# Fitting a nanobody to an ArsR-type helix-turn-helix protein

The target is an HTH arsR-type domain-containing protein from Devosiaceae, and the binder is a nanobody (VHH) of 117 residues.

Target sequence: MSTALIDHGQLTDIAEIFRLLGDPGRLRIMLCCLEEAKPVGRIAEELSLPQPSVSRHLRLLRGSRLMARERKGKQVFYRVAEDNVRSILLNAVAHLADGPRP

Starting design: QVQLVESGGGLVQAGGSLRLSCAASGIAFIAYVMAWYRQDPGKQRALVARIGARGGTDYDDSVKGRFTISRDNAKNTVHLQMNSLKPEDTAVYYCNAYMYVLNRQYWGQGTQVTVSS

Modelled complex:
């Protein structure tokens, strides 16, 4: 039996995750890939964003391990990195799934 | 691959009941508002009922008190219980999934409901 304690380093890491998730542009990219992995061009097209902007966000999200990169032949695809990250996103979206309230 | 598959349609006498089902696959189901629409020939699809992930419902006035929408998030299904059916309810019924935050929408192929006099 053990009880895990979160130290100050772990709290800083947790806070950084929420800071990264707190950007609407980054959220849109992650949500766009929630159900399937996509190459950067498809993400940019679906979100109507410049590809350099999407690439910049993807570098941040990959560096933080919120998204992962997969090579399939000559193309690179991006997906939400882990089930835990996916669950955070799904719970947030489910809170708002009914749409804005009057 | 996203699929919405409707079932439960058919022919029923006025005053009767039907239960429509829609099985969803390939979507993160709890992120979608689920709905039933219906379409008369030559008309646009019209909302019948919708249900959010948290259970909030909204109904067209013409079906209130007669139809009940429900969803099972564990089975990724949505249902429409249709009671006290009228000939005016005759239409093709479509399952719809809508993710508000990305304006992403999917449709099923439809199921025919025919209510005879």
């Amino acid at each position: 039996m053990s009880t895990a304690l979160i130290d100050h380093g772990q709290l800083t890491d947790i806070a950084e995750i929420f800071r990264l998730l707190g950007d609407p542009g980054r959220l849109r990219i992650m949500l766009c890939c929630l159900e399937e992995a996509k190459p950067v061009g498809r993400i940019a097209e679906e979100l109507s964003l410049p590809q350099p902007s999407v690439s910049r966000h993807l570098r941040l999200l990959r560096g933080s391990r919120l998204m992962a990169r997969e090579r399939k032949g000559k193309q690179v695809f991006y997906r939400v990195a882990e089930d835990n990250v996916r669950s955070i996103l799904l719970n947030a979206v489910a809170h708002l799934a009914d749409g804005p309230r009057p | 691959q996203v699929q919405l598959v409707e079932s439960g349609g058919g022919l029923v006498q006025a005053g009767g009941s039907l239960r429509l089902s829609c099985a969803a696959s390939g979507i993160a189901f709890i992120a979608y508002v689920m709905a039933w629409y219906r379409q008369d020939p030559g008309k646009q699809r019209a909302l019948v009922a919708r249900i959010g992930a948290r259970g909030g419902t909204d109904y067209d006035d013409s079906v209130k008190g007669r139809f009940t929408i429900s969803r099972d998030n564990a089975k990724n299904t949505v249902h429409l219980q249709m009671n006290s059916l009228k000939p005016e309810d005759t239409a093709v019924y479509y399952c719809n999934a809508y993710m508000y935050v990305l304006n992403r929408q999917y449709w099923g192929q439809g199921t025919q409901v025919t209510v005879s006099s």

All structures and binding effects described here are computed predictions, not measurements. Residues are numbered sequentially along each chain, without an antibody numbering scheme.

The starting design sits across helices of the target and an adjoining loop. In CDR1, I27, A28 and Y32 gather around target E35 in that loop. Binder I30, A31 and V33, with A53 and R54 of CDR2, lie along the target's helical stretch from L90 to D98. CDR3 reaches target L31, V93, G99 and P100, and its R104 meets a group of charged residues.

## Step 1: R54G and R104H

Binder R54 rests against target A94 and H95, while R104 forms salt bridges with target E35 and E46, close to the like charge of target K38. In the R54G/R104H variant, the binder's predicted hold on the target is weaker, so the starting sequence remains the working design.

The variant cannot be placed reliably. A mostly neutral histidine would likely forfeit the salt bridges, but the loss of the R54 side chain may also matter.

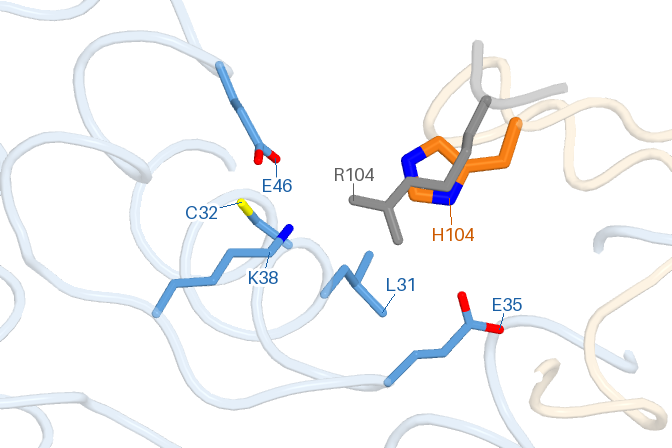
R104H near target E35, K38 and E46, with the old side chain gray, the new one orange and target residues blue. Dashes in these pictures mark polar contacts in a single prediction; the text counts only contacts that most of the models share.

## Step 2: G26P and L102E

Binder G26 grazes target E35, and L102 lies against target L31. Against the target, the G26P/L102E form is predicted to perform far worse than the working design, and it is dropped.

No dependable structure emerges. Burying a carboxylate against leucine would be costly, and proline could separately distort the entrance to CDR1.

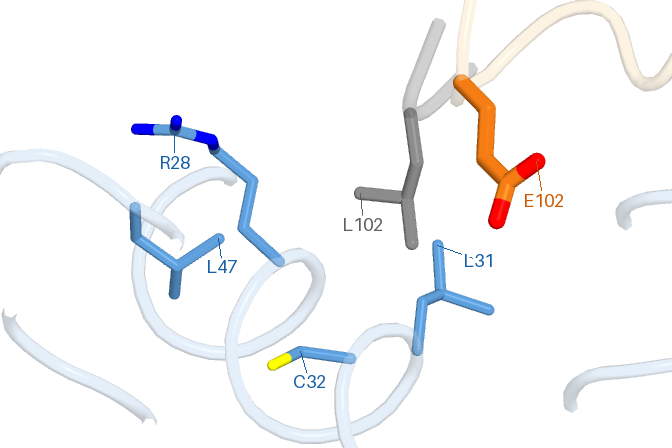
L102E near target R28, L31, C32 and L47.

## Step 3: A53P and M99F

Binder A53 touches target A94, while M99 only brushes target E35. A53P and M99F, when placed in the working design, favorably shift predicted binding, and both are kept.

P53 meets target A94 and D98, and F99 settles against target L31 and V93. Binder R54 and G56 gain backbone hydrogen bonds to target D98, although I30 leaves target L90. The aromatic ring plausibly covers a hydrophobic patch while proline steadies CDR2, but their contributions cannot be separated.

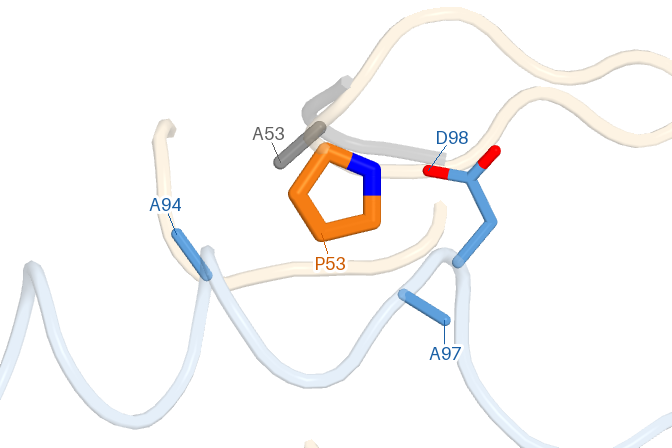
A53P beside target A94, A97 and D98.

## Step 4: Y100E

Binder Y100 lies against target L96, G99 and P100. Relative to the working design, Y100E is expected to bind worse, so tyrosine stays.

E100 gives up those contacts and scarcely reaches target A97. This largely nonpolar surface appears to suit a broad ring better than a charged group that prefers water.

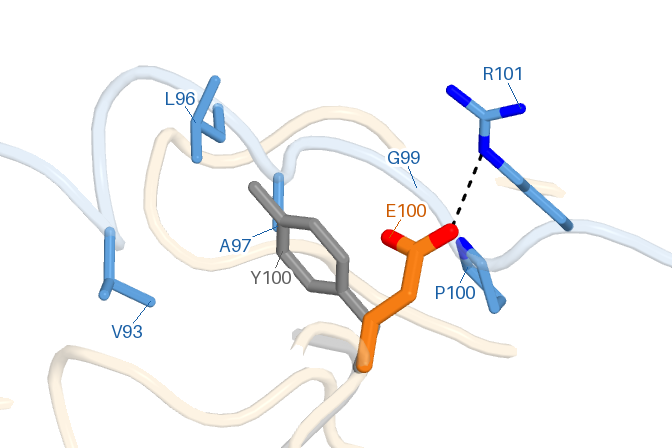
Y100E near target L96, A97, G99 and P100.

## Step 5: G26S, G56P and D58N

Binder G26 skims target E35, G56 makes a backbone hydrogen bond to target D98, and D58 forms a salt bridge with target R101. Judged against the working design, G26S/G56P/D58N confers improved predicted binding, and all three changes carry forward.

S26 hydrogen-bonds to target E35, which also gains contact with binder V2 and a backbone hydrogen bond from I27 in place of one from A28. P56 rests on target D98, and N58 has no lasting partner. A better fit around target E35, or a stiffer CDR2, may outweigh the lost salt bridge.

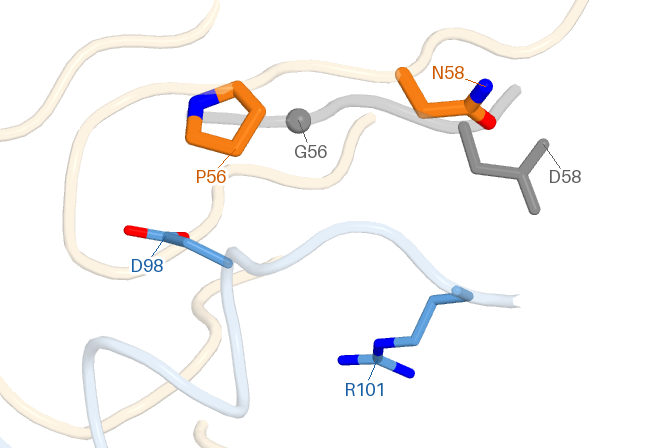
G56P and D58N with target D98 and R101.

## Step 6: A28Y and A31I

Both binder alanines touch target L90, and A31 also meets target V93. With A28Y and A31I, the binder is predicted to hold the target far less firmly, and neither is kept.

Y28 hydrogen-bonds to target R86 and, through the backbone, to target E35. Both new side chains reach target L34. However, binder V2 and I27 lose their packing against the target loop, which suggests that the added bulk displaces neighboring residues. New contacts need not mean a better fit.

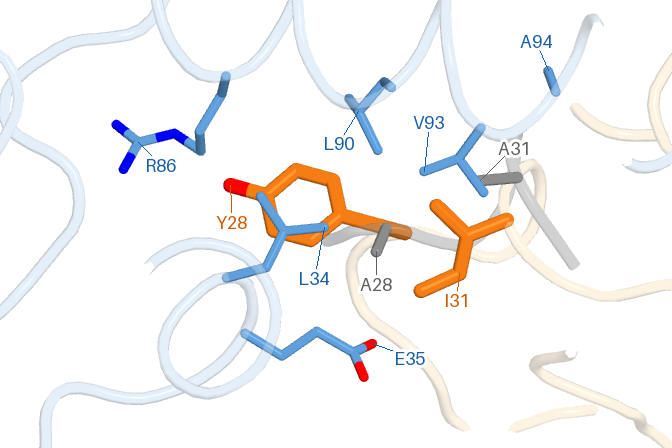
A28Y and A31I among target L34, E35, R86, L90 and V93.

## Step 7: I27L

Binder I27 touches target L34, E35 and R86, with a backbone hydrogen bond to that glutamate. In the I27L variant, the binder's modelled hold on the target is essentially unchanged, and isoleucine stays.

L27 loses target L34 but preserves the rest. The backbone bond may matter more here than where the side chain branches.

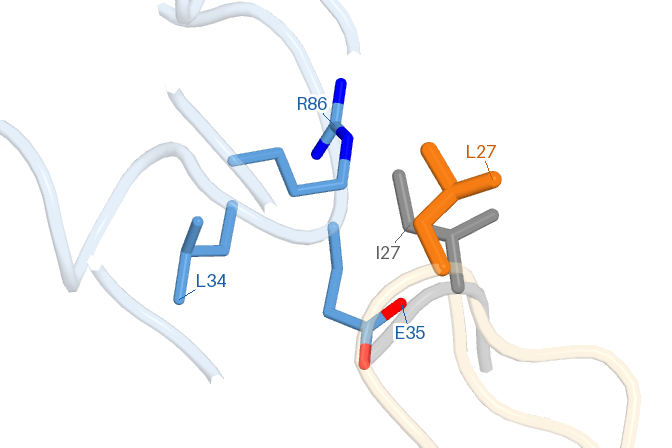
I27L beside target L34, E35 and R86.

## Step 8: G55W and L102W

Binder G55 lies just within reach of target D98, and L102 sits against target L31 and C32. Against the target, the G55W/L102W form is computed to perform worse than the working design, and it is set aside.

W55 adds no real contact, W102 retains only target L31, and binder R54 loses a hydrogen bond to the backbone of target N91. Neither large ring seems to find a matching surface.

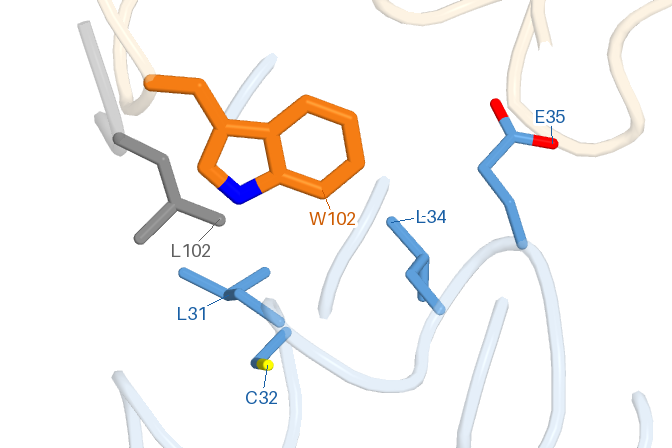
L102W near target L31, C32, L34 and E35.

## Step 9: P53T and L102H

Binder P53 covers target A94, A97 and D98, and L102 covers target L31 and C32. P53T and L102H, when placed in the working design, unfavorably shift predicted binding, and both are discarded.

T53 hydrogen-bonds to target A94 and D98 but leaves target A97. H102 adds contact with target R28 and a hydrogen bond to the backbone of target C32. Polar groups must shed water to form such bonds, and here the exchange may not repay its cost.

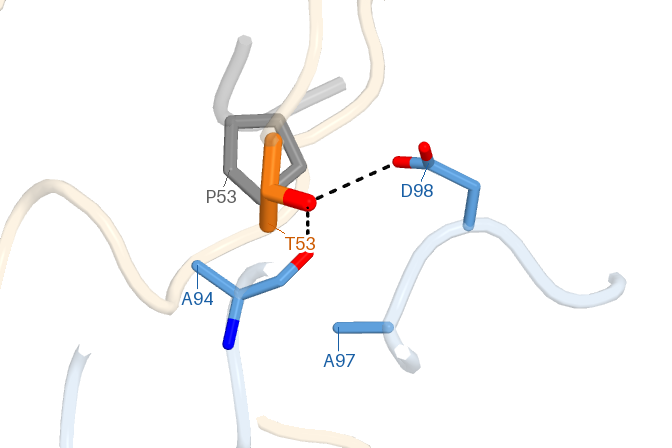
P53T beside target A94, A97 and D98.

## Step 10: S26Y and G52I

Binder S26 hydrogen-bonds to target E35, while G52 makes only glancing contact with target D98. Relative to the working design, S26Y/G52I is expected to bind far worse, and it is not adopted.

Y26 hardly meets target E35, and the hydrogen bonds to it from binder positions 26 and 27 disappear. I52 merely skims target A97 and D98. Disruption around the glutamate is a likely cause, though replacing glycine may also strain CDR2.

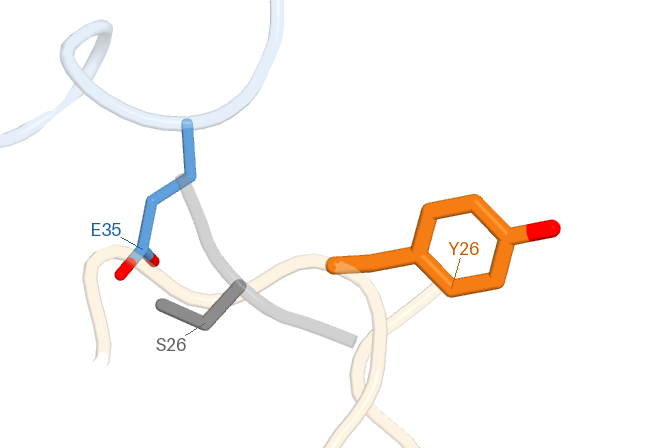
S26Y with target E35.

## Step 11: V101P

Binder V101 nestles against target L31 and V93. Judged against the working design, V101P confers improved computed binding, and it is kept.

P101 has the same partners, and neighboring Y100 now reaches target V93. Proline preserves a small nonpolar surface while restricting the backbone, so it may hold CDR3 closer to its bound shape.

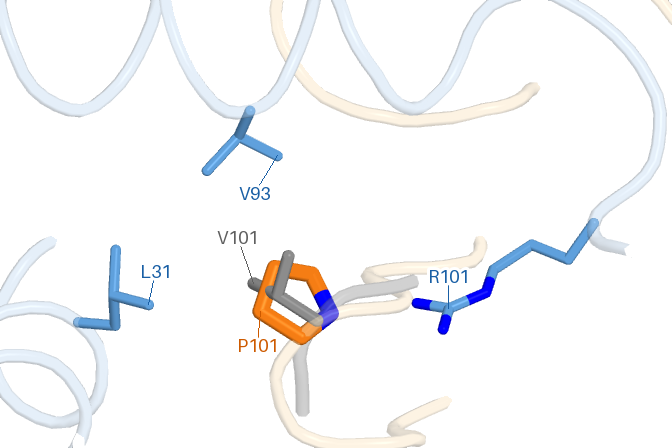
V101P with target L31, V93 and R101.

## Step 12: R50W and R54H

Binder R50 has no persistent contact, while R54 touches target H95 and D98 and makes a backbone hydrogen bond to the latter. With R50W and R54H, the binder is predicted to hold the target about as firmly, so both arginines stay.

W50 reaches target P100 and R101. H54 keeps the backbone bond, adds a hydrogen bond to target D98, and trades target H95 for A94. The contacts do not explain why these additions bring no gain.

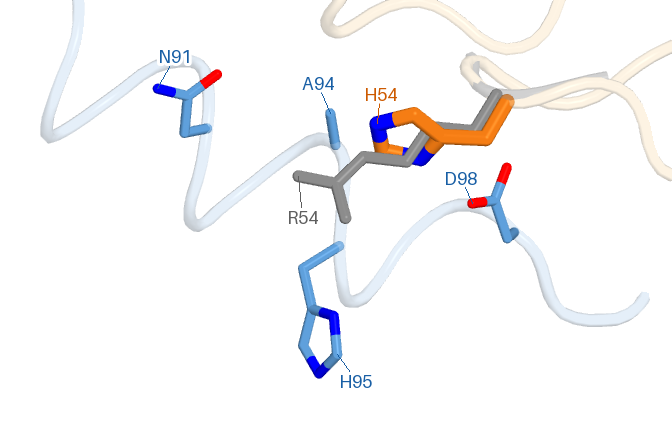
R54H near target N91, A94, H95 and D98.

## Step 13: A31V and Y32N

Binder A31 faces target L90 and V93, and Y32 hydrogen-bonds to target E35. In the A31V/Y32N variant, the binder's predicted hold on the target is far weaker, and the pair is dropped.

V31 finds no new partner, the shorter N32 loses target E35, and binder V2, I27 and I30 each lose some packing. The missing hydrogen bond, crowding at position 31, or both could be responsible.

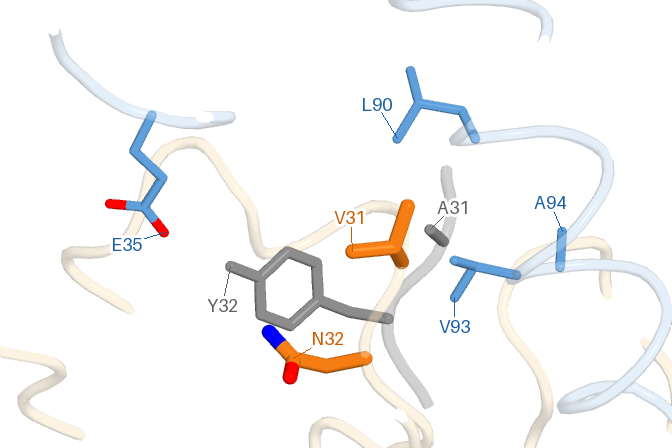
A31V and Y32N near target E35, L90, V93 and A94.

## Step 14: I30L and A31G

Binder I30 is by now back against target L90, and A31 touches target L90 and V93. Against the target, the I30L/A31G form is predicted to perform better than the working design, and it takes that design's place.

L30 shifts to target A94, while G31 only grazes the helix. Binder A28 gains target L34, and R54 hydrogen-bonds to target N91. Removing the methyl group may let CDR1 settle, in keeping with steps 6 and 13, although position 31 is never changed alone.

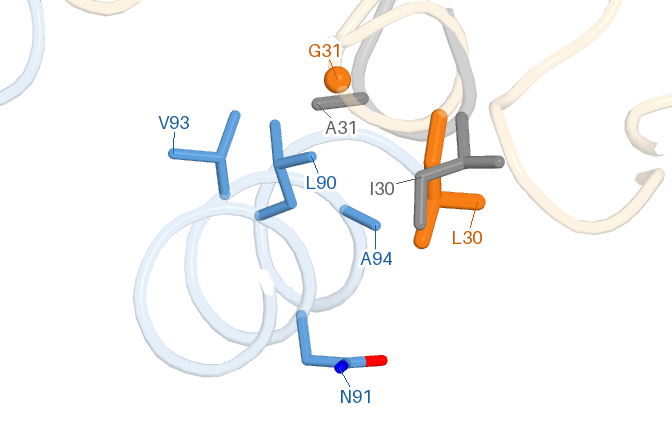
I30L and A31G along target L90, N91, V93 and A94.

## Step 15: P56Y and P101F

Binder P56 leans on target D98, and P101 on target L31 and V93. P56Y and P101F, when placed in the working design, unfavorably shift modelled binding, so the prolines remain.

Y56 still meets target D98, but F101 trades target L31 for L96, and its neighbors Y100 and L102 lose contacts. The aromatic rings may be too bulky, or the loops may miss the restraint of proline.

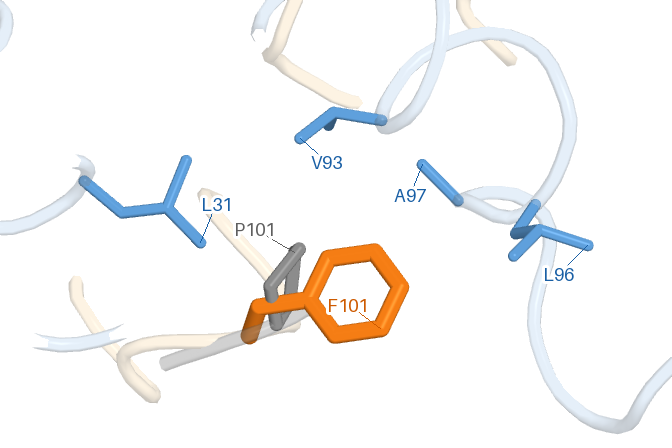
P101F among target L31, V93, L96 and A97.

## Step 16: Y98G

Binder Y98 makes no sustained contact with the target. Relative to the working design, Y98G is expected to bind about the same, and tyrosine is retained.

G98 is equally uninvolved, though binder Y100 loses target A97. The side chain at binder position 98 appears to contribute little to recognition.

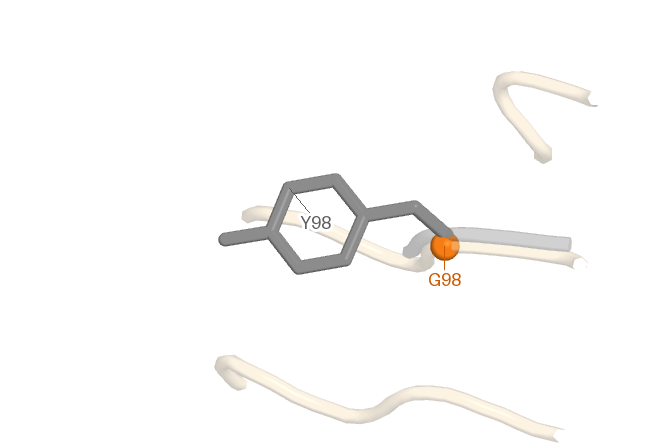
Y98G, with no target residue near enough to be drawn.

## Step 17: P53V and G55D

Binder P53 fits against target A94, A97 and D98, and G55 brushes that same aspartate. Judged against the working design, P53V/G55D confers diminished predicted binding, and it is not kept.

V53 retains target A94 and A97 and makes a backbone hydrogen bond to target D98. D55 finds no steady partner, while binder L30 loses target A94 and R54 loses its bond to target N91. A looser CDR2 turn, or repulsion between binder D55 and target D98, could account for the result.

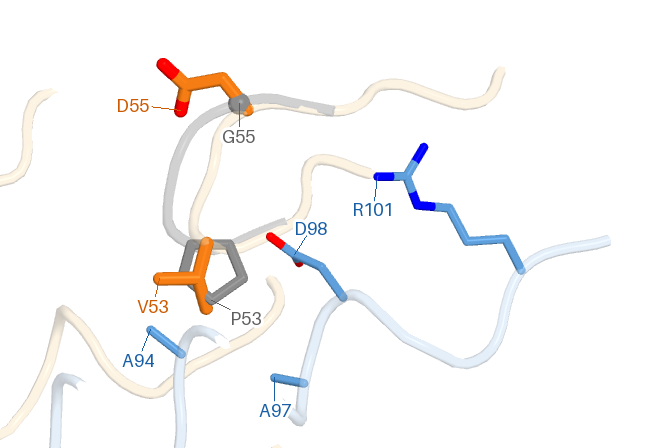
P53V and G55D near target A94, A97, D98 and R101.

## What the target asks of a binder

The best design overall is the one reached in step 14. It carries G26S, I30L, A31G, A53P, G56P, D58N, M99F and V101P. It is predicted to bind far better than the starting design, and its interface is modelled with confidence.

Final design: QVQLVESGGGLVQAGGSLRLSCAASSIAFLGYVMAWYRQDPGKQRALVARIGPRGPTNYDDSVKGRFTISRDNAKNTVHLQMNSLKPEDTAVYYCNAYFYPLNRQYWGQGTQVTVSS

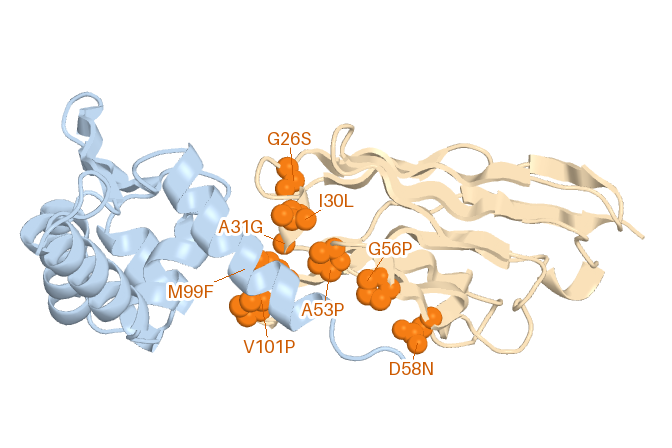
The whole final complex, with the target pale blue, the binder pale orange and the side chains that differ from the start as orange spheres.

Around target E35, the predictions favor hydrogen-bond donors: binder S26, Y32 and the backbone at position 27, where isoleucine and leucine serve about equally. Beside target L90, V93 and A94, they favor small residues at binder positions 28 and 31, with leucine at 30.

For the nonpolar surface of target L31, V93, L96 and A97, they favor a CDR3 with aromatic residues at 99 and 100, proline at 101 and leucine at 102. Nearby, binder R104 supplies a positive partner for target E46. Toward target D98, they favor a compact CDR2 turn with prolines at 53 and 56 and glycines at 52 and 55.

The predictions discourage bulk at binder positions 26, 28, 31, 52 and 55, a short side chain at 32, negative charge at 100, and polar or oversized replacements at 102. Only Y100E and V101P isolate a gain or a loss, so the other preferences are inferred from combined changes. Overall, the computed results favor close nonpolar fit and restrained loops over added bulk or extra polar contacts.